Substitutions in a minibinder against a putative phosphoglycerate mutase

The surface covered by the binder on its target, a putative phosphoglycerate mutase from Actinomycetes, consisted mostly of loops, with a few residues contributed by helices. Acidic and basic side chains lay there among aliphatic residues and tryptophans. The binder was a 66-residue minibinder that met this surface with two helices.

Target sequence: MTRPVASTDAIDAKAPTSTEVGAFVIVRHGQTEWSASGRHTGVTDIPLTPEGERQAASLRGALTQFDFGYTSASPRRRAWRTADLAGIADPQIDPDLAEWDYGTYEGMTREEIRRARPDWTIWTGTPVGGESAEEVEARARRVIERLLPTLRAGKDAIVFTHGHFSRVLATVWLALPTTAGVHLLLDPATVSILTEDRGDRVVARWNSPSAEARAATD

Starting binder sequence: SALKYLKYSLEPLTEAAKRYAEAVKINDPEARKERAFNILKQQIGEFGEALEIYIEAVENGDDTDD

Predicted structure:
Amino acid sequence: MTRPVASTDAIDAKAPTSTEVGAFVIVRHGQTEWSASGRHTGVTDIPLTPEGERQAASLRGALTQFDFGYTSASPRRRAWRTADLAGIADPQIDPDLAEWDYGTYEGMTREEIRRARPDWTIWTGTPVGGESAEEVEARARRVIERLLPTLRAGKDAIVFTHGHFSRVLATVWLALPTTAGVHLLLDPATVSILTEDRGDRVVARWNSPSAEARAATD
Amino acid sequence: SALKYLKYSLEPLTEAAKRYAEAVKINDPEARKERAFNILKQQIGEFGEALEIYIEAVENGDDTDD
Repeated sequence: MTRPVASTDAIDAKAPTSTEVGAFVIVRHGQTEWSASGRHTGVTDIPLTPEGERQAASLRGALTQFDFGYTSASPRRRAWRTADLAGIADPQIDPDLAEWDYGTYEGMTREEIRRARPDWTIWTGTPVGGESAEEVEARARRVIERLLPTLRAGKDAIVFTHGHFSRVLATVWLALPTTAGVHLLLDPATVSILTEDRGDRVVARWNSPSAEARAATD
Repeated sequence: SALKYLKYSLEPLTEAAKRYAEAVKINDPEARKERAFNILKQQIGEFGEALEIYIEAVENGDDTDD
């Protein structure tokens, strides 16, 4: 027998499947008033709600097992405030981690947008005055290129960013079309882990709630 | 730092101002103009908070450089 026994357990939310490449940890910022009401929040700087702050603080325990050599956050307050509350001090601010620019849809709910464009999703149509999927994909490639040497050195990387951008990071990591992001659900203050397993880029964990958030819902 | 936080408040404020001015210039429907105005008002508040934090840090002798 020439290979180790495959994992016999459910997905381990904390451990990557490879010992030689670090974990690429992605955190979607905690709840804001606009995320709670379903409003598209791109460039607008909306603060965390009190619940969003509790969610962010609850990440501390889940993040302690990582050995981060690269820490970065979106320039939006909701993202770097989430990092601060989660115990990640002074992350590098990276404008490429910003959310999709929704242009004229900024501040609108899906229902409001669908009155004019019933089938619209961010995956099927560029918002007027906003970013195309291709532009967001290019930013995601730059982010991955910047942190990849850290992962190759066996250290972990963490980014604090946004819902749609996190899904684009995953599609780029997996070499899938950006439109595949429609199939990835992502809640505020969740942890997702990308890594390599025997040379393959994989999703080790996706949309995992914090220990505090899980406890609060029990 | 306080200066870094203040610095990163400028882009959202500037974008909100531009979008409100554009909505007024092209005479968007009243609901859209009102939304753009409320966003601008909120971004003025966020910038003001960042500025107060910066001023307080200066007055307390804290490190304010980015």

All structures and outcomes were computed rather than measured, with each effect judged by comparing how a model rated the predicted interfaces. Each round applied one or more substitutions to the baseline, meaning the best design up to that point.

Round 1 introduced Glu11Val in the first helix of the binder, where the glutamate had rested against target Val43 and formed a salt bridge with target Arg76. The variant was a poorer predicted binder than the starting design, which remained the baseline. The binder adopted a different pose, with Val11 against target Ile93 and Pro95. A short, branched side chain may have been unable to fill the place of the longer glutamate.

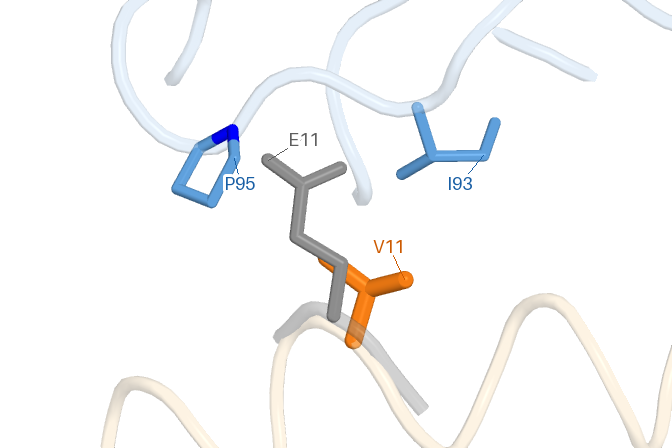
Glu11Val near target Ile93 and Pro95, with the old binder laid onto the new pose, the old side chain in gray, the new one in orange and target residues in blue. These views use one predicted model apiece and draw its polar contacts as dashes; the text counts only contacts that most of the models share.

Round 2 tested Glu46Met in the second helix, replacing a glutamate that had touched target Pro47 and paired with target Arg77. This variant outperformed the baseline in silico and took its place. Met46 lay against target Asp45, Pro47 and Arg77 and hydrogen-bonded to Arg77 through its backbone, although binder Lys4 lost its salt bridge to target Asp90. Broader packing by a flexible, nonpolar chain probably outweighed the lost charge pairs, and removing an acid near Asp45 may also have helped.

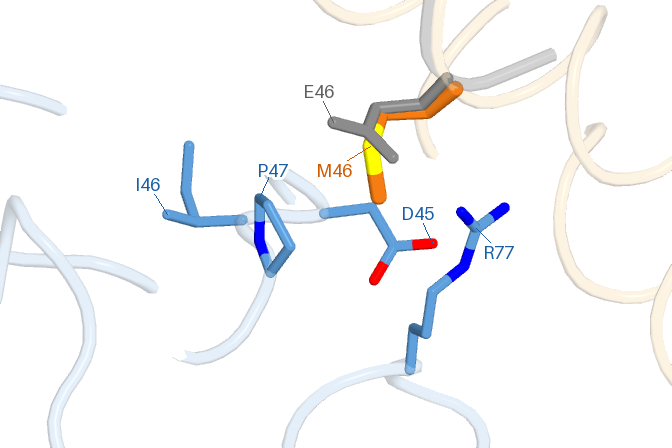
Glu46Met with target Asp45, Ile46, Pro47 and Arg77.

Round 3 combined Tyr5Leu and Arg35Lys. Tyr5, in the first helix, had contacted target Trp80 and Ile93, while Arg35, in the second, had contacted target Met108. By the model, the variant was far less likely to bind, and it was set aside. It could not be placed reliably on the target, so no new contacts could be assigned. The loss of the aromatic ring, the change of basic group or both may have been responsible.

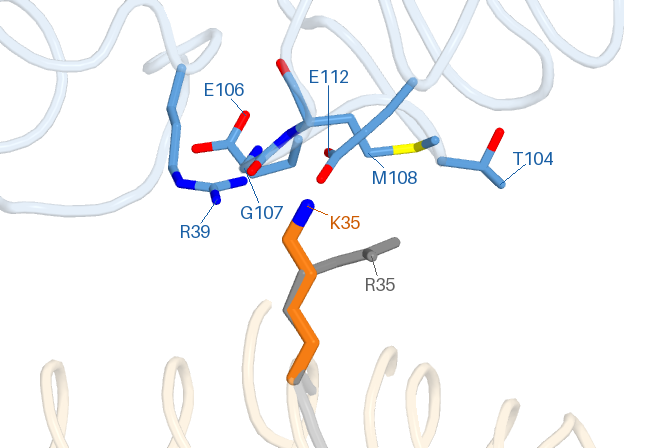
Arg35Lys, laid onto the earlier design's pose, with target residues including Arg39, Glu106, Gly107 and Met108.

Round 4 paired Pro12Ser with Met46Glu. The proline had sat against target Asp45 and Arg76, and the methionine against target Asp45, Pro47 and Arg77. Together the substitutions were expected to hurt severely, and neither was kept. No dependable binding arrangement emerged. Restoring glutamate presumably undid the gain of round 2, but the starting design had formed an interface with that same glutamate, which suggested that losing the proline also mattered.

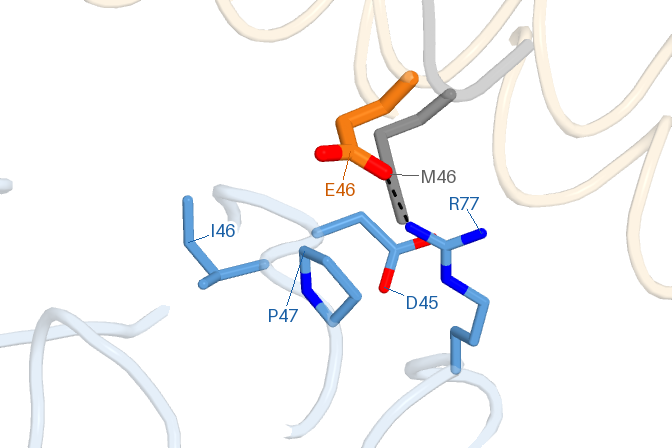
Met46Glu beside target Asp45, Ile46, Pro47 and Arg77.

In round 5, Arg19Tyr replaced a first-helix arginine that had formed salt bridges with target Asp101 and Glu106. It had also touched target Gly103 and hydrogen-bonded to its backbone. The result was a much poorer predicted binder, and the baseline stood. The position of the variant on the target was uncertain, plausibly because a neutral ring could not replace a positive charge at this acidic loop.

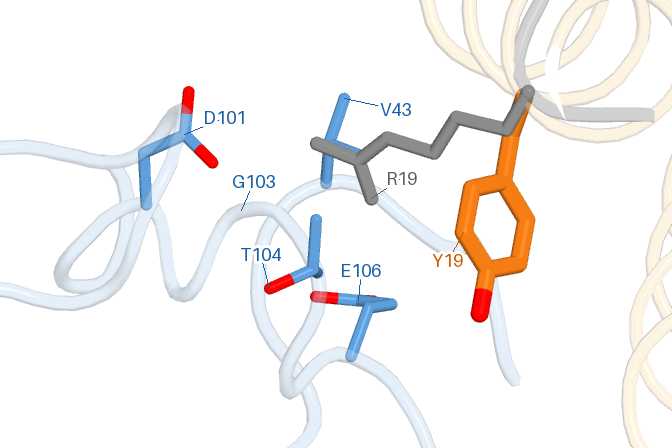
Arg19Tyr, superimposed on the earlier design's pose, with target Val43, Asp101, Gly103, Thr104 and Glu106.

Round 6 tested Arg19Val, removing the same partner of target Asp101, Gly103 and Glu106. The variant underperformed by a wide margin in silico and was dropped. Again the model gave no trustworthy placement. Since a large aromatic residue and a small aliphatic one fared alike, the charge, reach and hydrogen bonding of arginine were probably what suited this site.

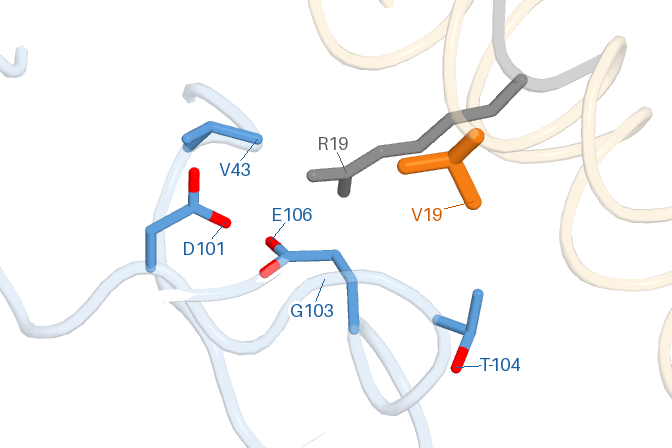
Arg19Val with target Val43, Asp101, Gly103, Thr104 and Glu106.

Round 7 made Ser9Arg and Glu11Tyr in the first helix. Ser9 had only grazed target Asp45 and Arg77, whereas Glu11 had engaged target Val43 and Arg76. Binding was far less likely by the model, so the baseline was retained. The variant had no well-defined pose. An arginine at position 9 might have crowded the interface or repelled target Arg77, but its effect could not be separated from that of the tyrosine.

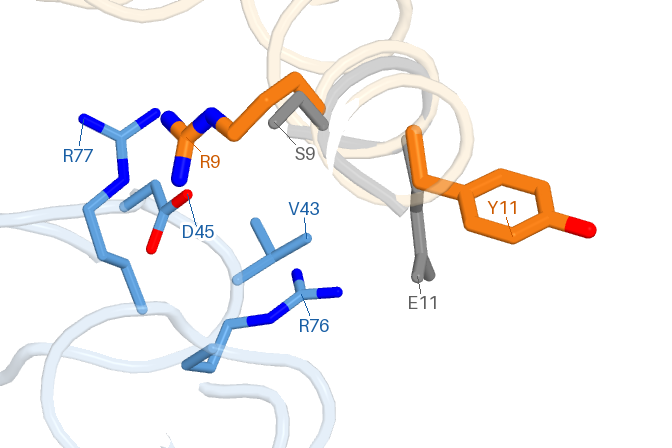
Glu11Tyr and Ser9Arg, laid onto the earlier design's pose, with target Val43, Asp45, Arg76 and Arg77.

Round 8 introduced Gln42Met in the second helix, where glutamine had made only marginal contact with target Ile46 and Pro47. The variant was a better predicted binder and became the baseline, now carrying Met42 and Met46. Met42 settled against target Trp34 and Ile46. These nonpolar side chains probably suited a pliable thioether better than a polar amide.

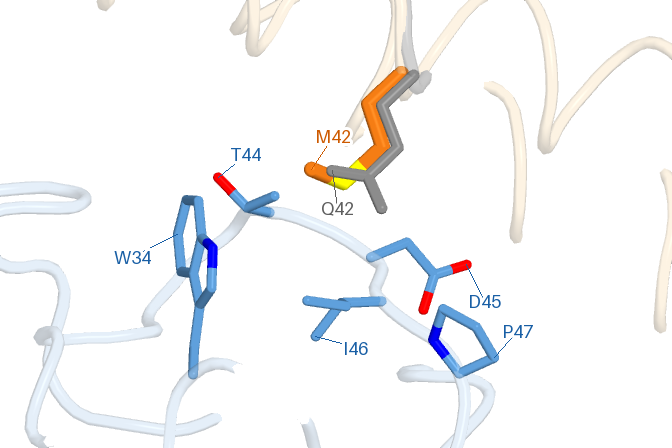
Gln42Met with target Trp34, Thr44, Asp45, Ile46 and Pro47.

Round 9 combined Arg35Ile and Met46Trp. Arg35 had lain along target Gly107 and Met108, and Met46 had contacted target Asp45, Ile46, Pro47 and Arg77. The pair was expected to hurt and was not carried forward. Ile35 reached only Gly107, and Trp46 kept the other contacts but lost both the packing and the hydrogen bond with Arg77. Elsewhere, binder Ile39 gained contact with target Glu106, while binder Met42 parted from target Ile46. Shorter reach at position 35 or excess bulk at position 46 could have explained the decline.

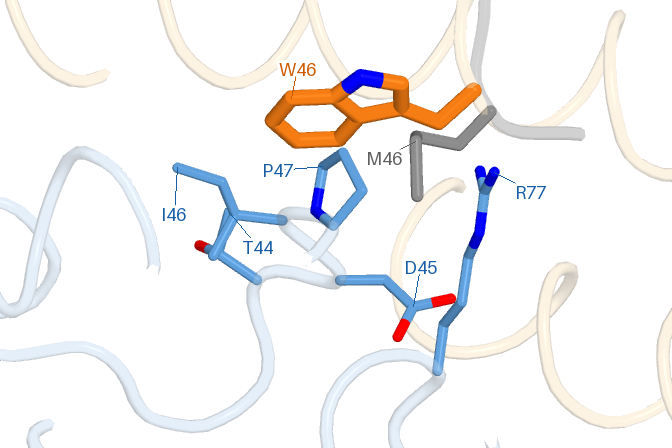
Met46Trp with target Thr44, Asp45, Ile46, Pro47 and Arg77.

In round 10, Glu11Met and Arg35Gln replaced the glutamate beside target Val43 and Arg76 and the arginine beside target Gly107 and Met108. In silico the variant greatly underperformed the baseline, which was kept. Met11 merely brushed Arg76, and Gln35 exchanged the earlier packing for a hydrogen bond to the backbone of target Glu106. Contact thinned on both helices, and either loss may have contributed.

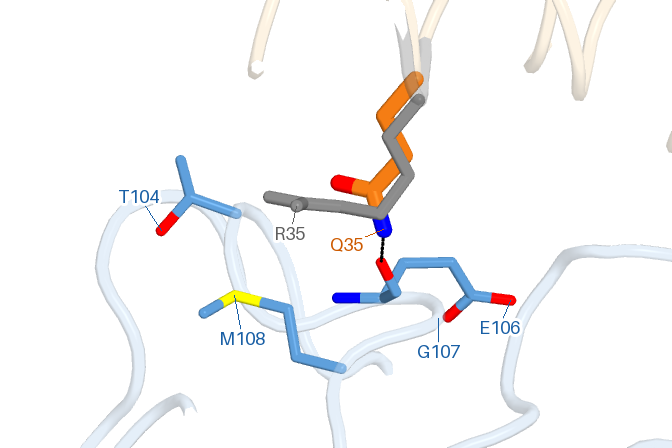
Arg35Gln with target Thr104, Glu106, Gly107 and Met108.

Round 11 tested Lys4Leu with Glu49Arg. In this baseline Lys4 had formed a salt bridge with target Asp90 and touched target Ile93, while Glu49 had paired with target Arg77. The model made this variant less likely to bind, and it was discarded. Leu4 retained only the Ile93 contact, and Arg49 found no lasting partner. Binder Met46 also lost its contact with target Ile46 and its backbone hydrogen bond to Arg77. Poorer charge complementarity was the likely cause, though the share of each substitution was unresolved.

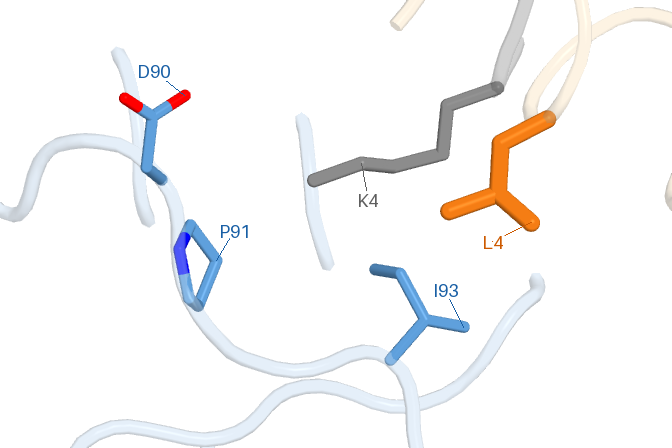
Lys4Leu with target Asp90, Pro91 and Ile93.

Round 12 made Ser9Lys, at a serine that had lightly touched target Asp45. This substitution was expected to hurt greatly, and serine was retained. The model could not settle on a pose for the variant. Together with round 7, this suggested that a long, positive side chain fitted poorly here, through crowding or through proximity to target Arg77.

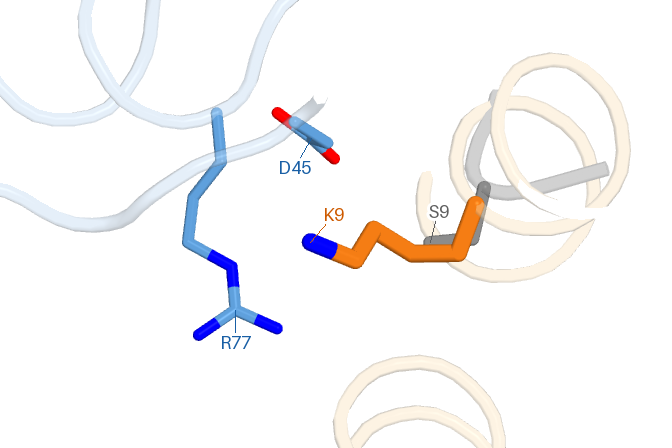
Ser9Lys, superimposed on the earlier design's pose, with target Asp45 and Arg77.

Round 13 combined Glu11Met and Glu15Arg. Both glutamates had contacted target Val43, and Glu11 had also paired with target Arg76. The variant was about as likely to bind as the baseline, by the model, and did not replace it. Both new residues touched Val43, as binder Pro12 now did. The Arg76 salt bridge was gone, but Arg15 formed one with target Asp101. Gains may have offset losses, and the Arg76 pairing appeared dispensable in this setting.

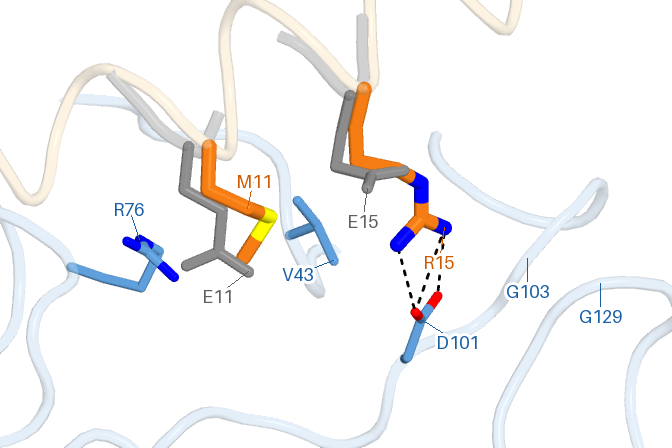
Glu15Arg and Glu11Met with target Val43, Arg76, Asp101, Gly103 and Gly129.

Round 14 introduced Phe37Lys at a second-helix position that had made no consistent contact with the target. Predicted binding was essentially unchanged, and the baseline kept its phenylalanine. Lys37 did not engage the target either, which probably explained why so large a chemical change mattered so little.

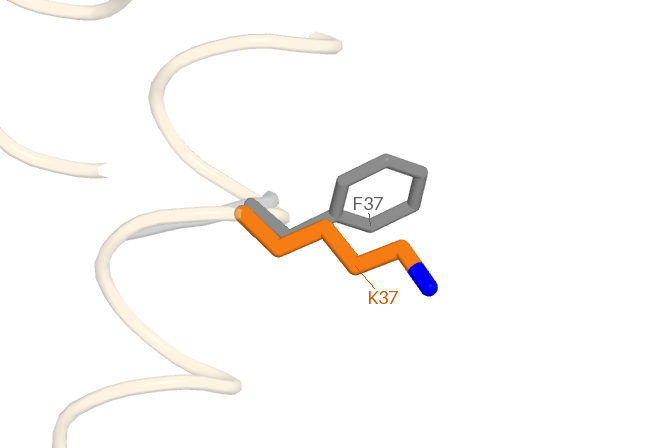
Phe37Lys, with no target residue close enough to be drawn.

Round 15 paired Glu15Thr with Ala50Met. Glu15 had rested on target Val43, while Ala50, in the second helix, had lacked any stable target contact. The variant outperformed the baseline in silico, and both substitutions were carried forward. Thr15 preserved the Val43 contact, and Met50 reached target Arg77 and Trp80. The added packing was a plausible source of the gain, but threonine may also have suited Val43, and neither change was tested alone.

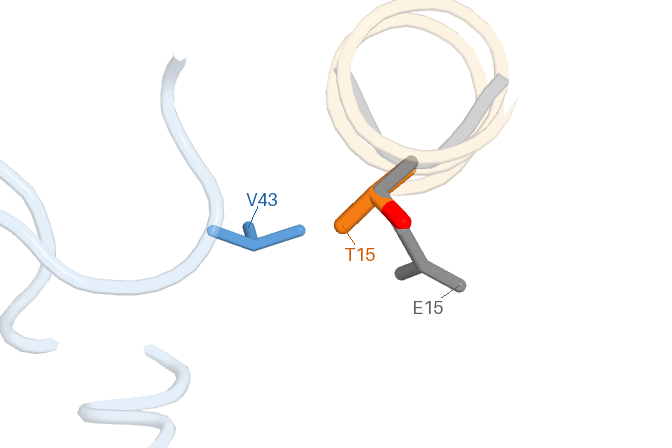
Glu15Thr beside target Val43.

Round 16 tested Tyr5Ile, at the tyrosine that had spanned target Trp80 and Ile93. A poorer predicted binder resulted, and tyrosine stayed. Ile5 touched only Trp80. The neighboring binder residue Lys4 lost its salt bridge to target Asp90, its hydrogen bond to the backbone of target Pro91 and its contact with Ile93. The larger aromatic side chain may have helped to seat this end of the first helix.

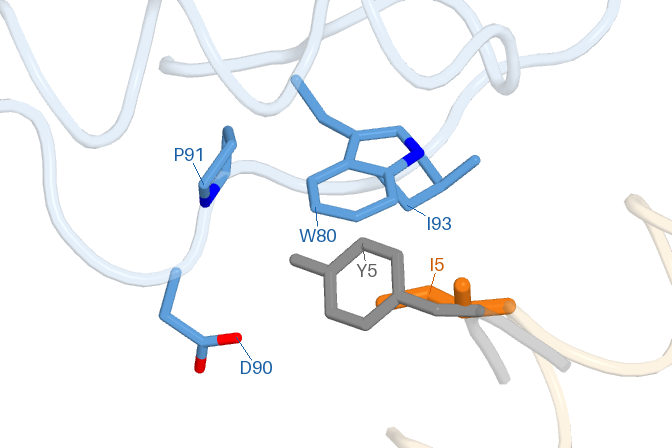
Tyr5Ile with target Trp80, Asp90, Pro91 and Ile93.

The best design overall was that of round 15, which carried Glu15Thr, Gln42Met, Glu46Met and Ala50Met. It was a far better predicted binder than the starting design, and its interface was modelled with confidence.

Final binder sequence: SALKYLKYSLEPLTTAAKRYAEAVKINDPEARKERAFNILKMQIGMFGEMLEIYIEAVENGDDTDD

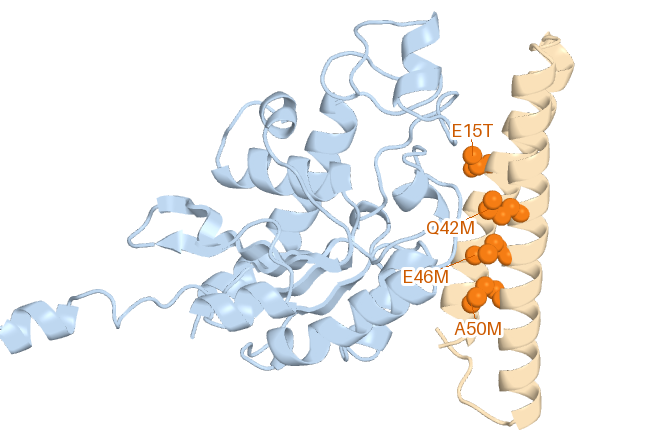
The whole final complex, with the target in pale blue, the binder in pale orange and the side chains that differ from the start as orange spheres.

Along the second helix, the predictions favored flexible, nonpolar side chains. Methionine was expected to help at position 42, against target Trp34 and Ile46, and at position 46, against target Asp45, Ile46, Pro47 and Arg77. Met50 extended this strip to target Trp80, although its support came only in combination with Thr15. On the same helix, Arg35 lay along target Gly107 and Met108 and Glu49 paired with target Arg77, but neither was varied alone. Binder Ile39, against target Trp34 and Glu106, and binder Gln43, against target Thr44 and Asp45, completed this face and were never substituted.

Along the first helix, the predictions most clearly favored arginine at position 19, facing the acidic loop around target Asp101, and tyrosine at position 5, over target Trp80 and Ile93. Glutamate was preferred to valine at position 11, beside target Arg76, while position 15 accepted several side chains against target Val43. The best design also kept Lys4 opposite target Asp90, Pro12 against target Asp45 and Arg76, and the untested Tyr8 against target Pro75, Ile93 and Pro95. The predictions argued against removing the positive charge at position 19, placing a long basic residue at position 9 or exchanging the ring at position 5 for an aliphatic chain. Less directly, from paired substitutions, they also disfavored tryptophan at position 46, replacement of Pro12 or Arg35, and loss of the complementary charges at positions 4 and 49.